Nanobody variants against an AraC effector-binding domain-containing protein

The target is an AraC effector-binding domain-containing protein from Bacillota: MDYRIVEKDPIRLIAKVEQFLNESIDDSSKVKNEIPGFWERSGKTADFDTLKEHALTEDLYGVCAPISKDRDYFDYGIGMLHDGSQIPAGYQIWEVKPTFWAVFPSIGDSPDCIGETWERIFKEFLPGSNYQMLDDTDFELYPAQKEDDLFCEIWIPVMKKLA

The starting nanobody, numbered sequentially like the target, is: EVQLVESGGGLVQPGGSLTLSCAASGFLVEILSMAWYRQAPGKKRELVAGIYISGSTRYMDSVKGRFTISRDNAKNSVYLQMNSLRAEDTAVYYCAARLHPTVFKKYWGQGTLVTVSS

The two are predicted to dock like this:
Amino acid sequence: MDYRIVEKDPIRLIAKVEQFLNESIDDSSKVKNEIPGFWERSGKTADFDTLKEHALTEDLYGVCAPISKDRDYFDYGIGMLHDGSQIPAGYQIWEVKPTFWAVFPSIGDSPDCIGETWERIFKEFLPGSNYQMLDDTDFELYPAQKEDDLFCEIWIPVMKKLA
Amino acid sequence: EVQLVESGGGLVQPGGSLTLSCAASGFLVEILSMAWYRQAPGKKRELVAGIYISGSTRYMDSVKGRFTISRDNAKNSVYLQMNSLRAEDTAVYYCAARLHPTVFKKYWGQGTLVTVSS
């Protein structure tokens, strides 16, 4: 599968953040719809406009924190690049630490392509490469100016395996 | 393609023990959330135990203290140690993997039958 390795300085976002139940490993439709619902609500309210007012670019980030060690929850954020200046109430600064990233284009016209890309990451890239995924923040990047058929990019934190 | 192969099922008396194994191929078990499900005849498949990427575990209430899920990264395998077995534990047991917290698709094994009968 196509990928690139990128070393990145710290990424700072202004984000709207919600906490989600990882217990969604059952097939409950209630649990399945929480993150897509968050995106939908954010698109129907002033959230995107507020983010844009405080953002450096219009690229959108869907940011997924690691699952808490002793709980079934994780934080997920919708955000944009930020310079660290003052932000409005109800939003927070999300700092993503510098690391090496493996970056995967997710090609398609619907969110289903994200799951297909994750499948190939686990099936092809991780077993077949000299990289291991870190237990840290990963994200989807939605460029404001998309090329044909690009839905988003999936960014996973990686390091080289020690031999 | 991801493949999960369960083994270790069988017939056991009440109060007995079994260890189920799930051998994974096509991915590394240390990088996914893994779970055991079970399905008794005429019933819905239900979550029994899960192990997260961090190594945290969870259990359904009826199996807490009796069942233990574990992971062996060197063998690329997940296990379910089942102790103090009861008749109501009779089911086909399935290993499942979830690729990412934001992705609902799961991969399933073919199942291994556990029968608890006097």

All structures and binding outcomes here are predictions from modelled interfaces, not measurements.

The first candidate is I31M/H100L. In the starting binder, I31 in CDR1 rests on target F122 and L126, while H100 in CDR3 sits against target C64, W118 and D138, hydrogen bonding to the aspartate. Predicted binding is greatly reduced, and the start remains the running best. No reliable pose emerges, but leucine's inability to bond to D138 is a plausible cause.

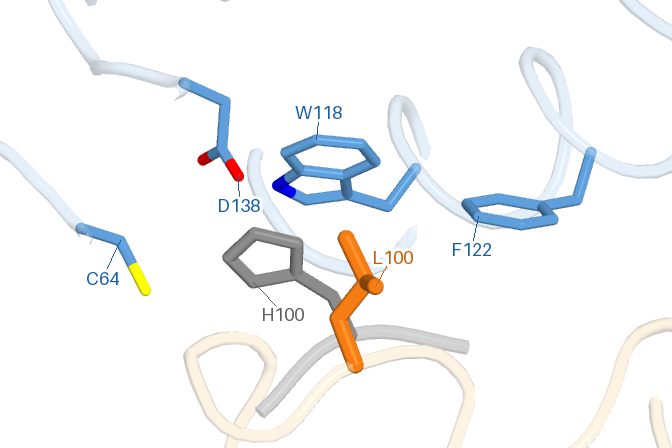
H100L is shown with the old side chain in gray, the new one in orange, and target C64, W118, F122 and D138 in blue. Only one of the repeated predictions is pictured each time, with dashes for its possible hydrogen bonds; some don't hold up in repeat predictions, and the text doesn't count them.

G26Y/H100W replaces the same histidine along with binder G26, which only grazes target F122, K123 and P127. The pair is expected to reduce affinity and is dropped. The binder's placement is uncertain, though tryptophan may be too large for the histidine's site.

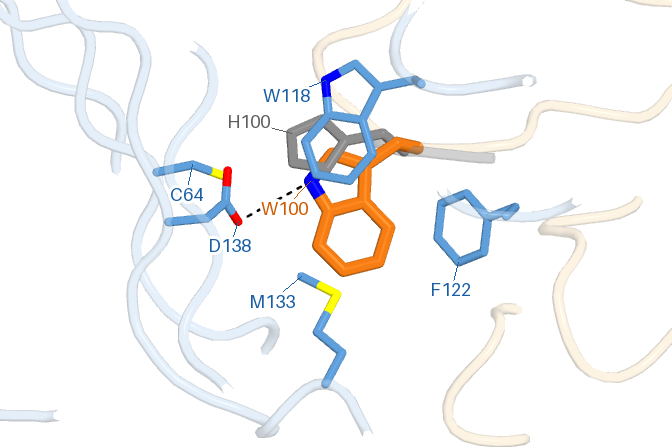
H100W is shown among target C64, W118, M133 and D138.

T102N/F104M/Y107H alters CDR3, where T102 contacts target I35, C64 and Y76, F104 lies on target V31 and K32, and Y107 hydrogen bonds to target E119. Predicted binding is reduced, so the start stands. Without a dependable model of the complex, the loss cannot be traced to any one replacement.

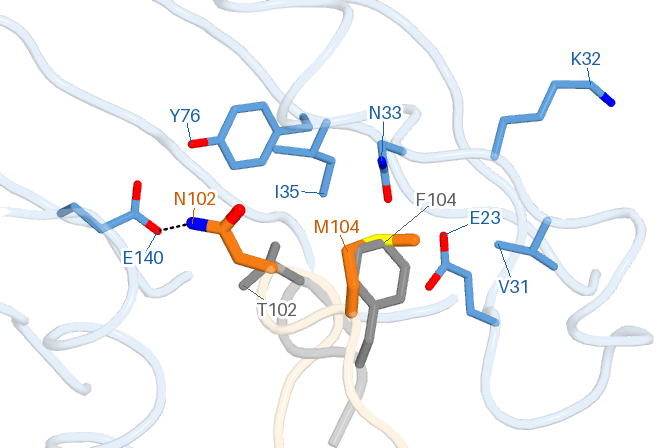
T102N and F104M appear with target V31, K32, I35 and Y76.

In I53Q/V103F, the binder gives up an isoleucine that brushes target D135 and a valine set against the target helix at G115 and W118. Affinity is expected to fall, and neither replacement is kept. The pose is unresolved, but a phenyl ring could crowd a helix that valine approaches closely.

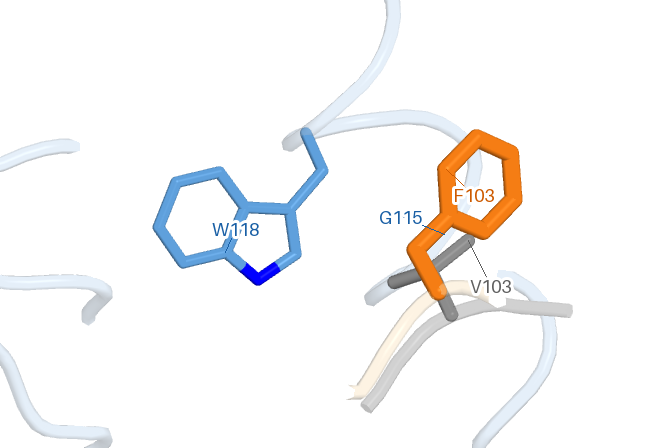
V103F is drawn beside target G115 and W118.

Y52L/I53N changes neighbours in CDR2. Y52 touches target N22 and I67 and hydrogen bonds to target D72, while I53 is marginal to the interface. Predicted binding is greatly improved, making this the running best. L52 keeps only the I67 contact, and N53 just reaches target D135. The contacts do not explain the gain; perhaps leucine fits more easily, or asparagine better suits the acidic surroundings.

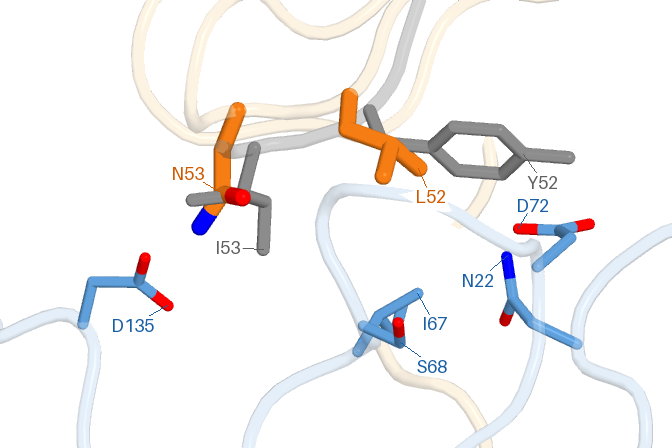
Y52L and I53N are shown with target N22, I67, D72 and D135.

Next comes S33L/L99M/F104P. In the running best, S33 skims target N22, L99 rests on target E119 and F122, and F104 now lies against target N33 and P36. The combination is expected to enhance affinity and is carried forward. Binder L33 reaches target I67, M99 keeps the leucine's partners, and P104 makes no lasting contact. Binder P101 and V103 lose touch with target C64 and G115, respectively. Added hydrophobic cover on I67 may outweigh these losses.

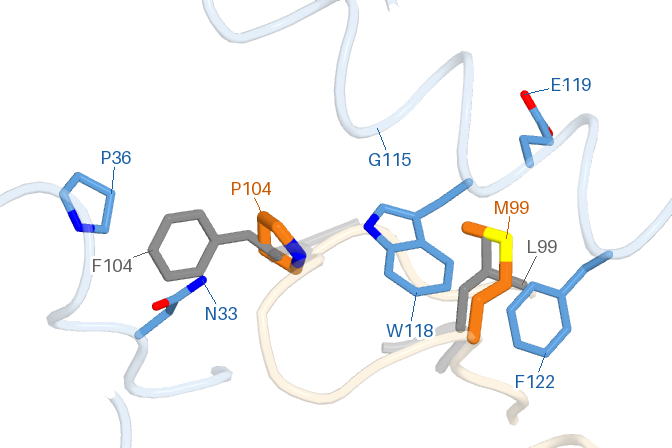
L99M and F104P appear with target N33, P36, E119 and F122.

N53S/M99L/V103L replaces binder residues lying, in that order, loosely beside target D135, on E119 and F122, and on W118. Predicted binding is essentially unchanged, and the running best stays. S53 has no persistent partner, while both leucines retain their predecessors' contacts, suggesting some latitude among aliphatic side chains at 99 and 103.

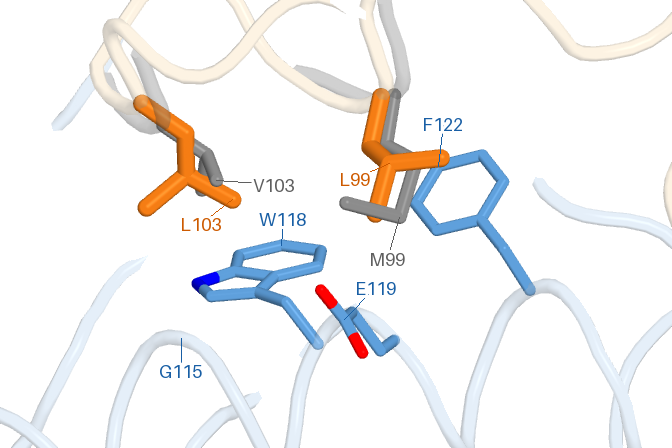
M99L and V103L are drawn with target W118, E119 and F122.

L33V, made alone, shortens a binder side chain that leans on target I67. It is expected to reduce affinity sharply and is not kept. Valine only grazes target N22, E23 and I67, and binder R98 loses a hydrogen bond to N22. Leucine's extra reach probably matters both for covering I67 and for keeping nearby polar groups aligned.

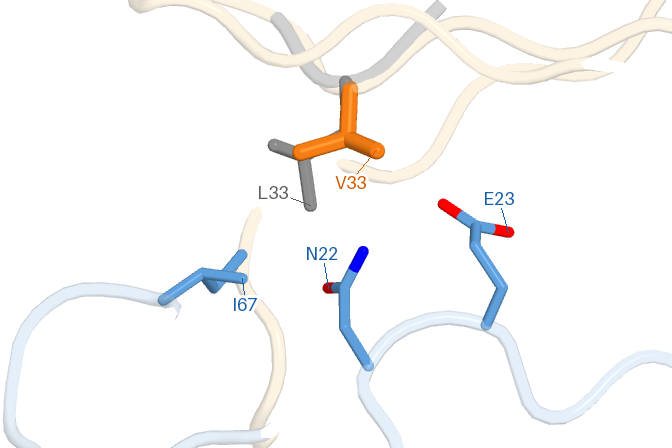
L33V is shown beside target N22, E23 and I67.

A35M/L52A enlarges binder A35, which scarcely meets target E23, and trims binder L52, which sits on target I67. Predicted binding drops steeply, leaving the running best in place. M35 now presses on E23, A52 still touches I67, and binder V103 regains target G115, but the bond from R98 to target N22 again disappears. Crowding near E23 or thinner cover on I67 could be responsible.

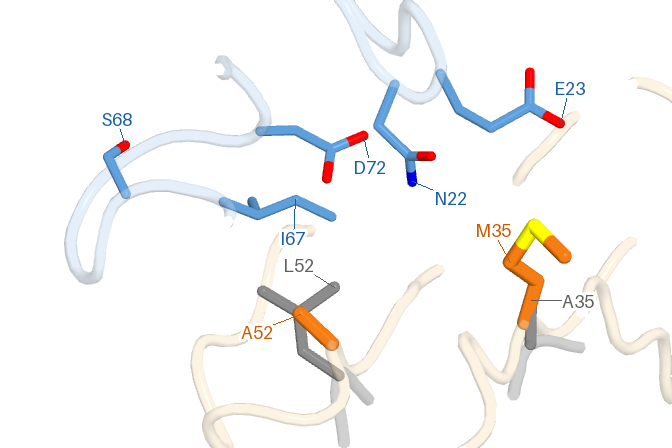
L52A and A35M appear with target N22, E23 and I67.

I31Y puts an aromatic ring where the binder's isoleucine meets target F122 and L126. Predicted binding is improved, and the candidate becomes the running best. Tyrosine holds both helix contacts and extends to Q132 and M133 on a target strand. Its ring likely suits the hydrophobic residues, while its hydroxyl is compatible with the glutamine at their edge.

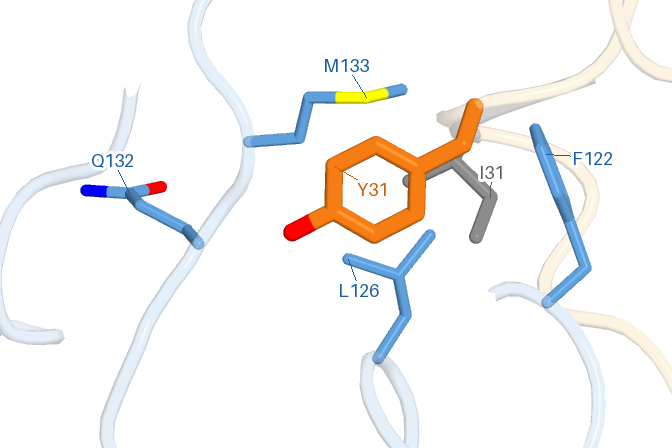
I31Y is drawn among target F122, L126, Q132 and M133.

R58W/R98N/H100F changes several polar contacts. Binder R58 forms a salt bridge with target D72 and hydrogen bonds to the target backbone at S68, K69 and R71. Binder R98 bonds to target N22 and pairs with E23, and H100 bonds to target D138. A large reduction in affinity is expected, so the candidate is set aside.

W58 now lies on target I25 and R71, N98 bonds to the backbone of target S24, and F100 contacts target W118, F122, M133 and D138 without a hydrogen bond. Binder Y37 and L52 also gain contacts, but these apparently cannot make up for taking polar partners from the target's carboxylates.

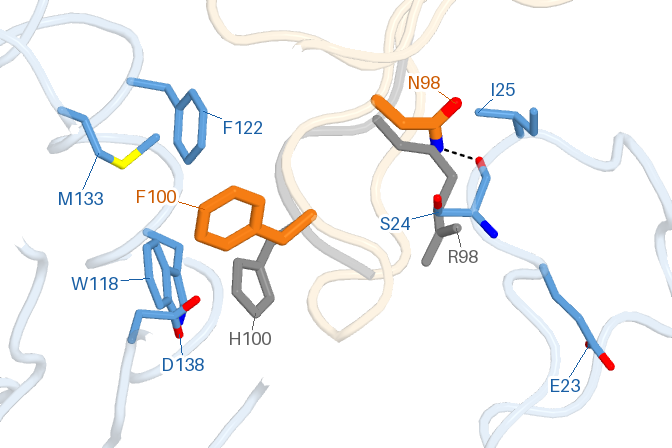
H100F and R98N are shown with target E23, S24, W118 and D138.

G26W/L52V involves binder G26, at the fringe of target F122 and K123, and L52, on target I67. Predicted binding stays about level, and the pair is not adopted. W26 merely brushes target F122 and P127, V52 keeps I67, and binder V2 leaves K123. The tryptophan seems to add little, while valine may be adequate at 52.

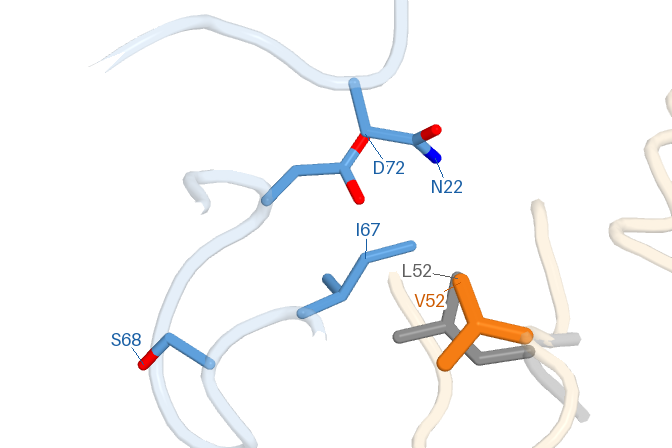
L52V appears beside target N22, I67, S68 and D72.

S54F/R98E replaces a binder serine lightly touching target K69 and D135 and reverses the charge facing target N22 and E23. This is expected to reduce affinity, and the running best holds. F54 settles against target L134 and D135, while binder N53 loses the hydrogen bond it makes to D135 in the running best. E98 hardly engages the target. Swapping the E23 salt bridge for like charges is a likely cost, though F54 may contribute.

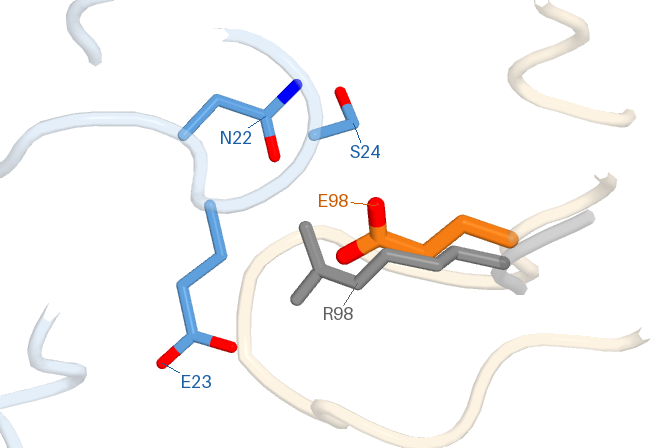
R98E is drawn with target N22, E23 and S24.

H100W/P101L changes the binder histidine at target C64, W118 and D138 together with the proline on target I67 and F74. Predicted binding is much reduced, and both replacements are discarded. No trustworthy pose is available. Tryptophan may again fit poorly, and removing proline could loosen CDR3.

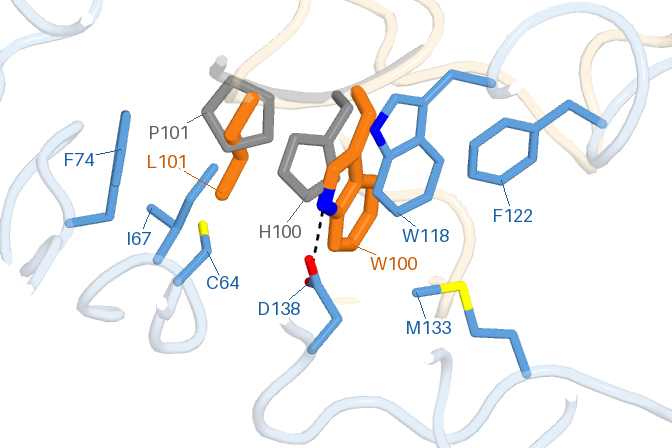
H100W and P101L are shown with target I67, F74, W118 and D138.

S56T adds a methyl group to a CDR2 residue just within reach of target K69. Affinity is expected to remain about the same, so serine stays. Threonine makes fuller contact with the lysine, but touching a flexible loop side chain probably offers little.

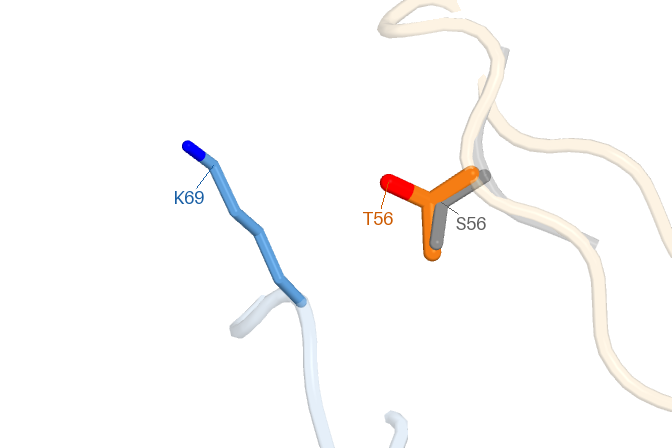
S56T appears next to target K69.

In F27S/S54R/Y107P, the outgoing binder residues are F27, on target F122 and K123; S54, near target K69 and D135; and Y107, bonded to target E119. Predicted binding is strongly reduced, and the running best is retained. R54 meets D135, but S27 only skims F122 and P107 has no stable partner. Binder V2 and T102 lose target K123 and C64, respectively, and N53 loses its D135 bond. Target E119 gains a salt bridge with binder K106 but also has the acidic binder E1 nearby. Losing both aromatic residues may unsettle the fit along the helix.

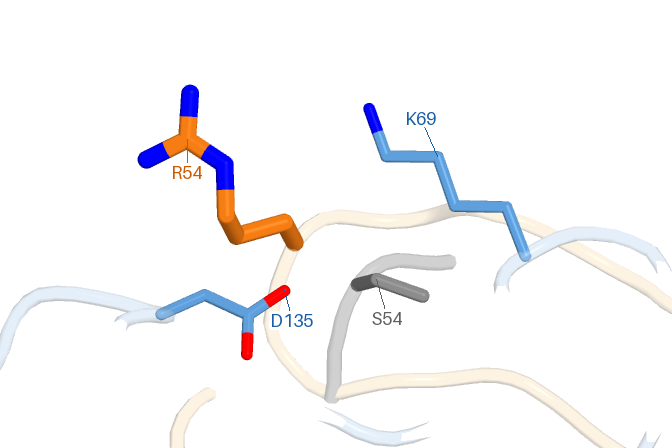
S54R is drawn with target K69 and D135.

Y31F removes only the hydroxyl from the binder tyrosine that spans target F122, L126, Q132 and M133. The replacement is expected to reduce affinity, so tyrosine stays. Phenylalanine keeps every partner except Q132, which suggests that the hydroxyl's reach to this polar residue is useful.

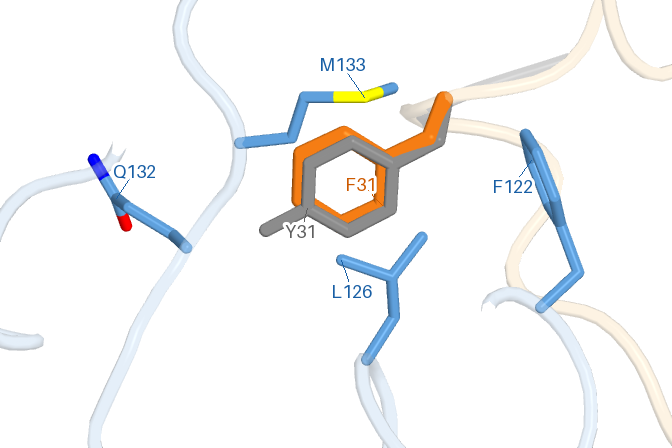
Y31F is shown among target F122, L126, Q132 and M133.

The best design overall carries I31Y/S33L/Y52L/I53N/L99M/F104P, and its predicted binding is greatly improved over the start: EVQLVESGGGLVQPGGSLTLSCAASGFLVEYLLMAWYRQAPGKKRELVAGILNSGSTRYMDSVKGRFTISRDNAKNSVYLQMNSLRAEDTAVYYCAARMHPTVPKKYWGQGTLVTVSS

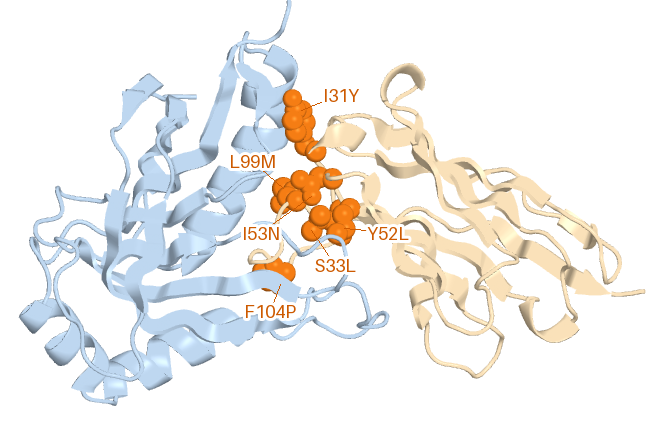
The final complex is shown with the target in pale blue, the binder in pale orange, and side chains that differ from the start as orange spheres.

Against this target, the predictions favor well-sized hydrophobic side chains combined with polar partners for its acidic residues. Single replacements give the clearest evidence: tyrosine at binder position 31, reaching from target F122 and L126 to Q132 and M133, and leucine at 33, covering target I67. Combined replacements suggest a medium aliphatic residue at binder 52, methionine or leucine at 99, and valine or leucine at 103.

The favored designs also keep binder H100 on target D138, R98 on target N22 and E23, R58 on the target loop around D72, and Y107 on target E119, with binder F27, P101 and T102 supplying close packing. Support for these comes from grouped replacements, so their individual worth is less certain. The predictions argue against shortening binder 33, and more tentatively against alanine at 52, methionine at 35, phenylalanine at 103, and hydrophobic substitutes for H100. They show no evident benefit from extra bulk at the binder's peripheral positions 26 and 56.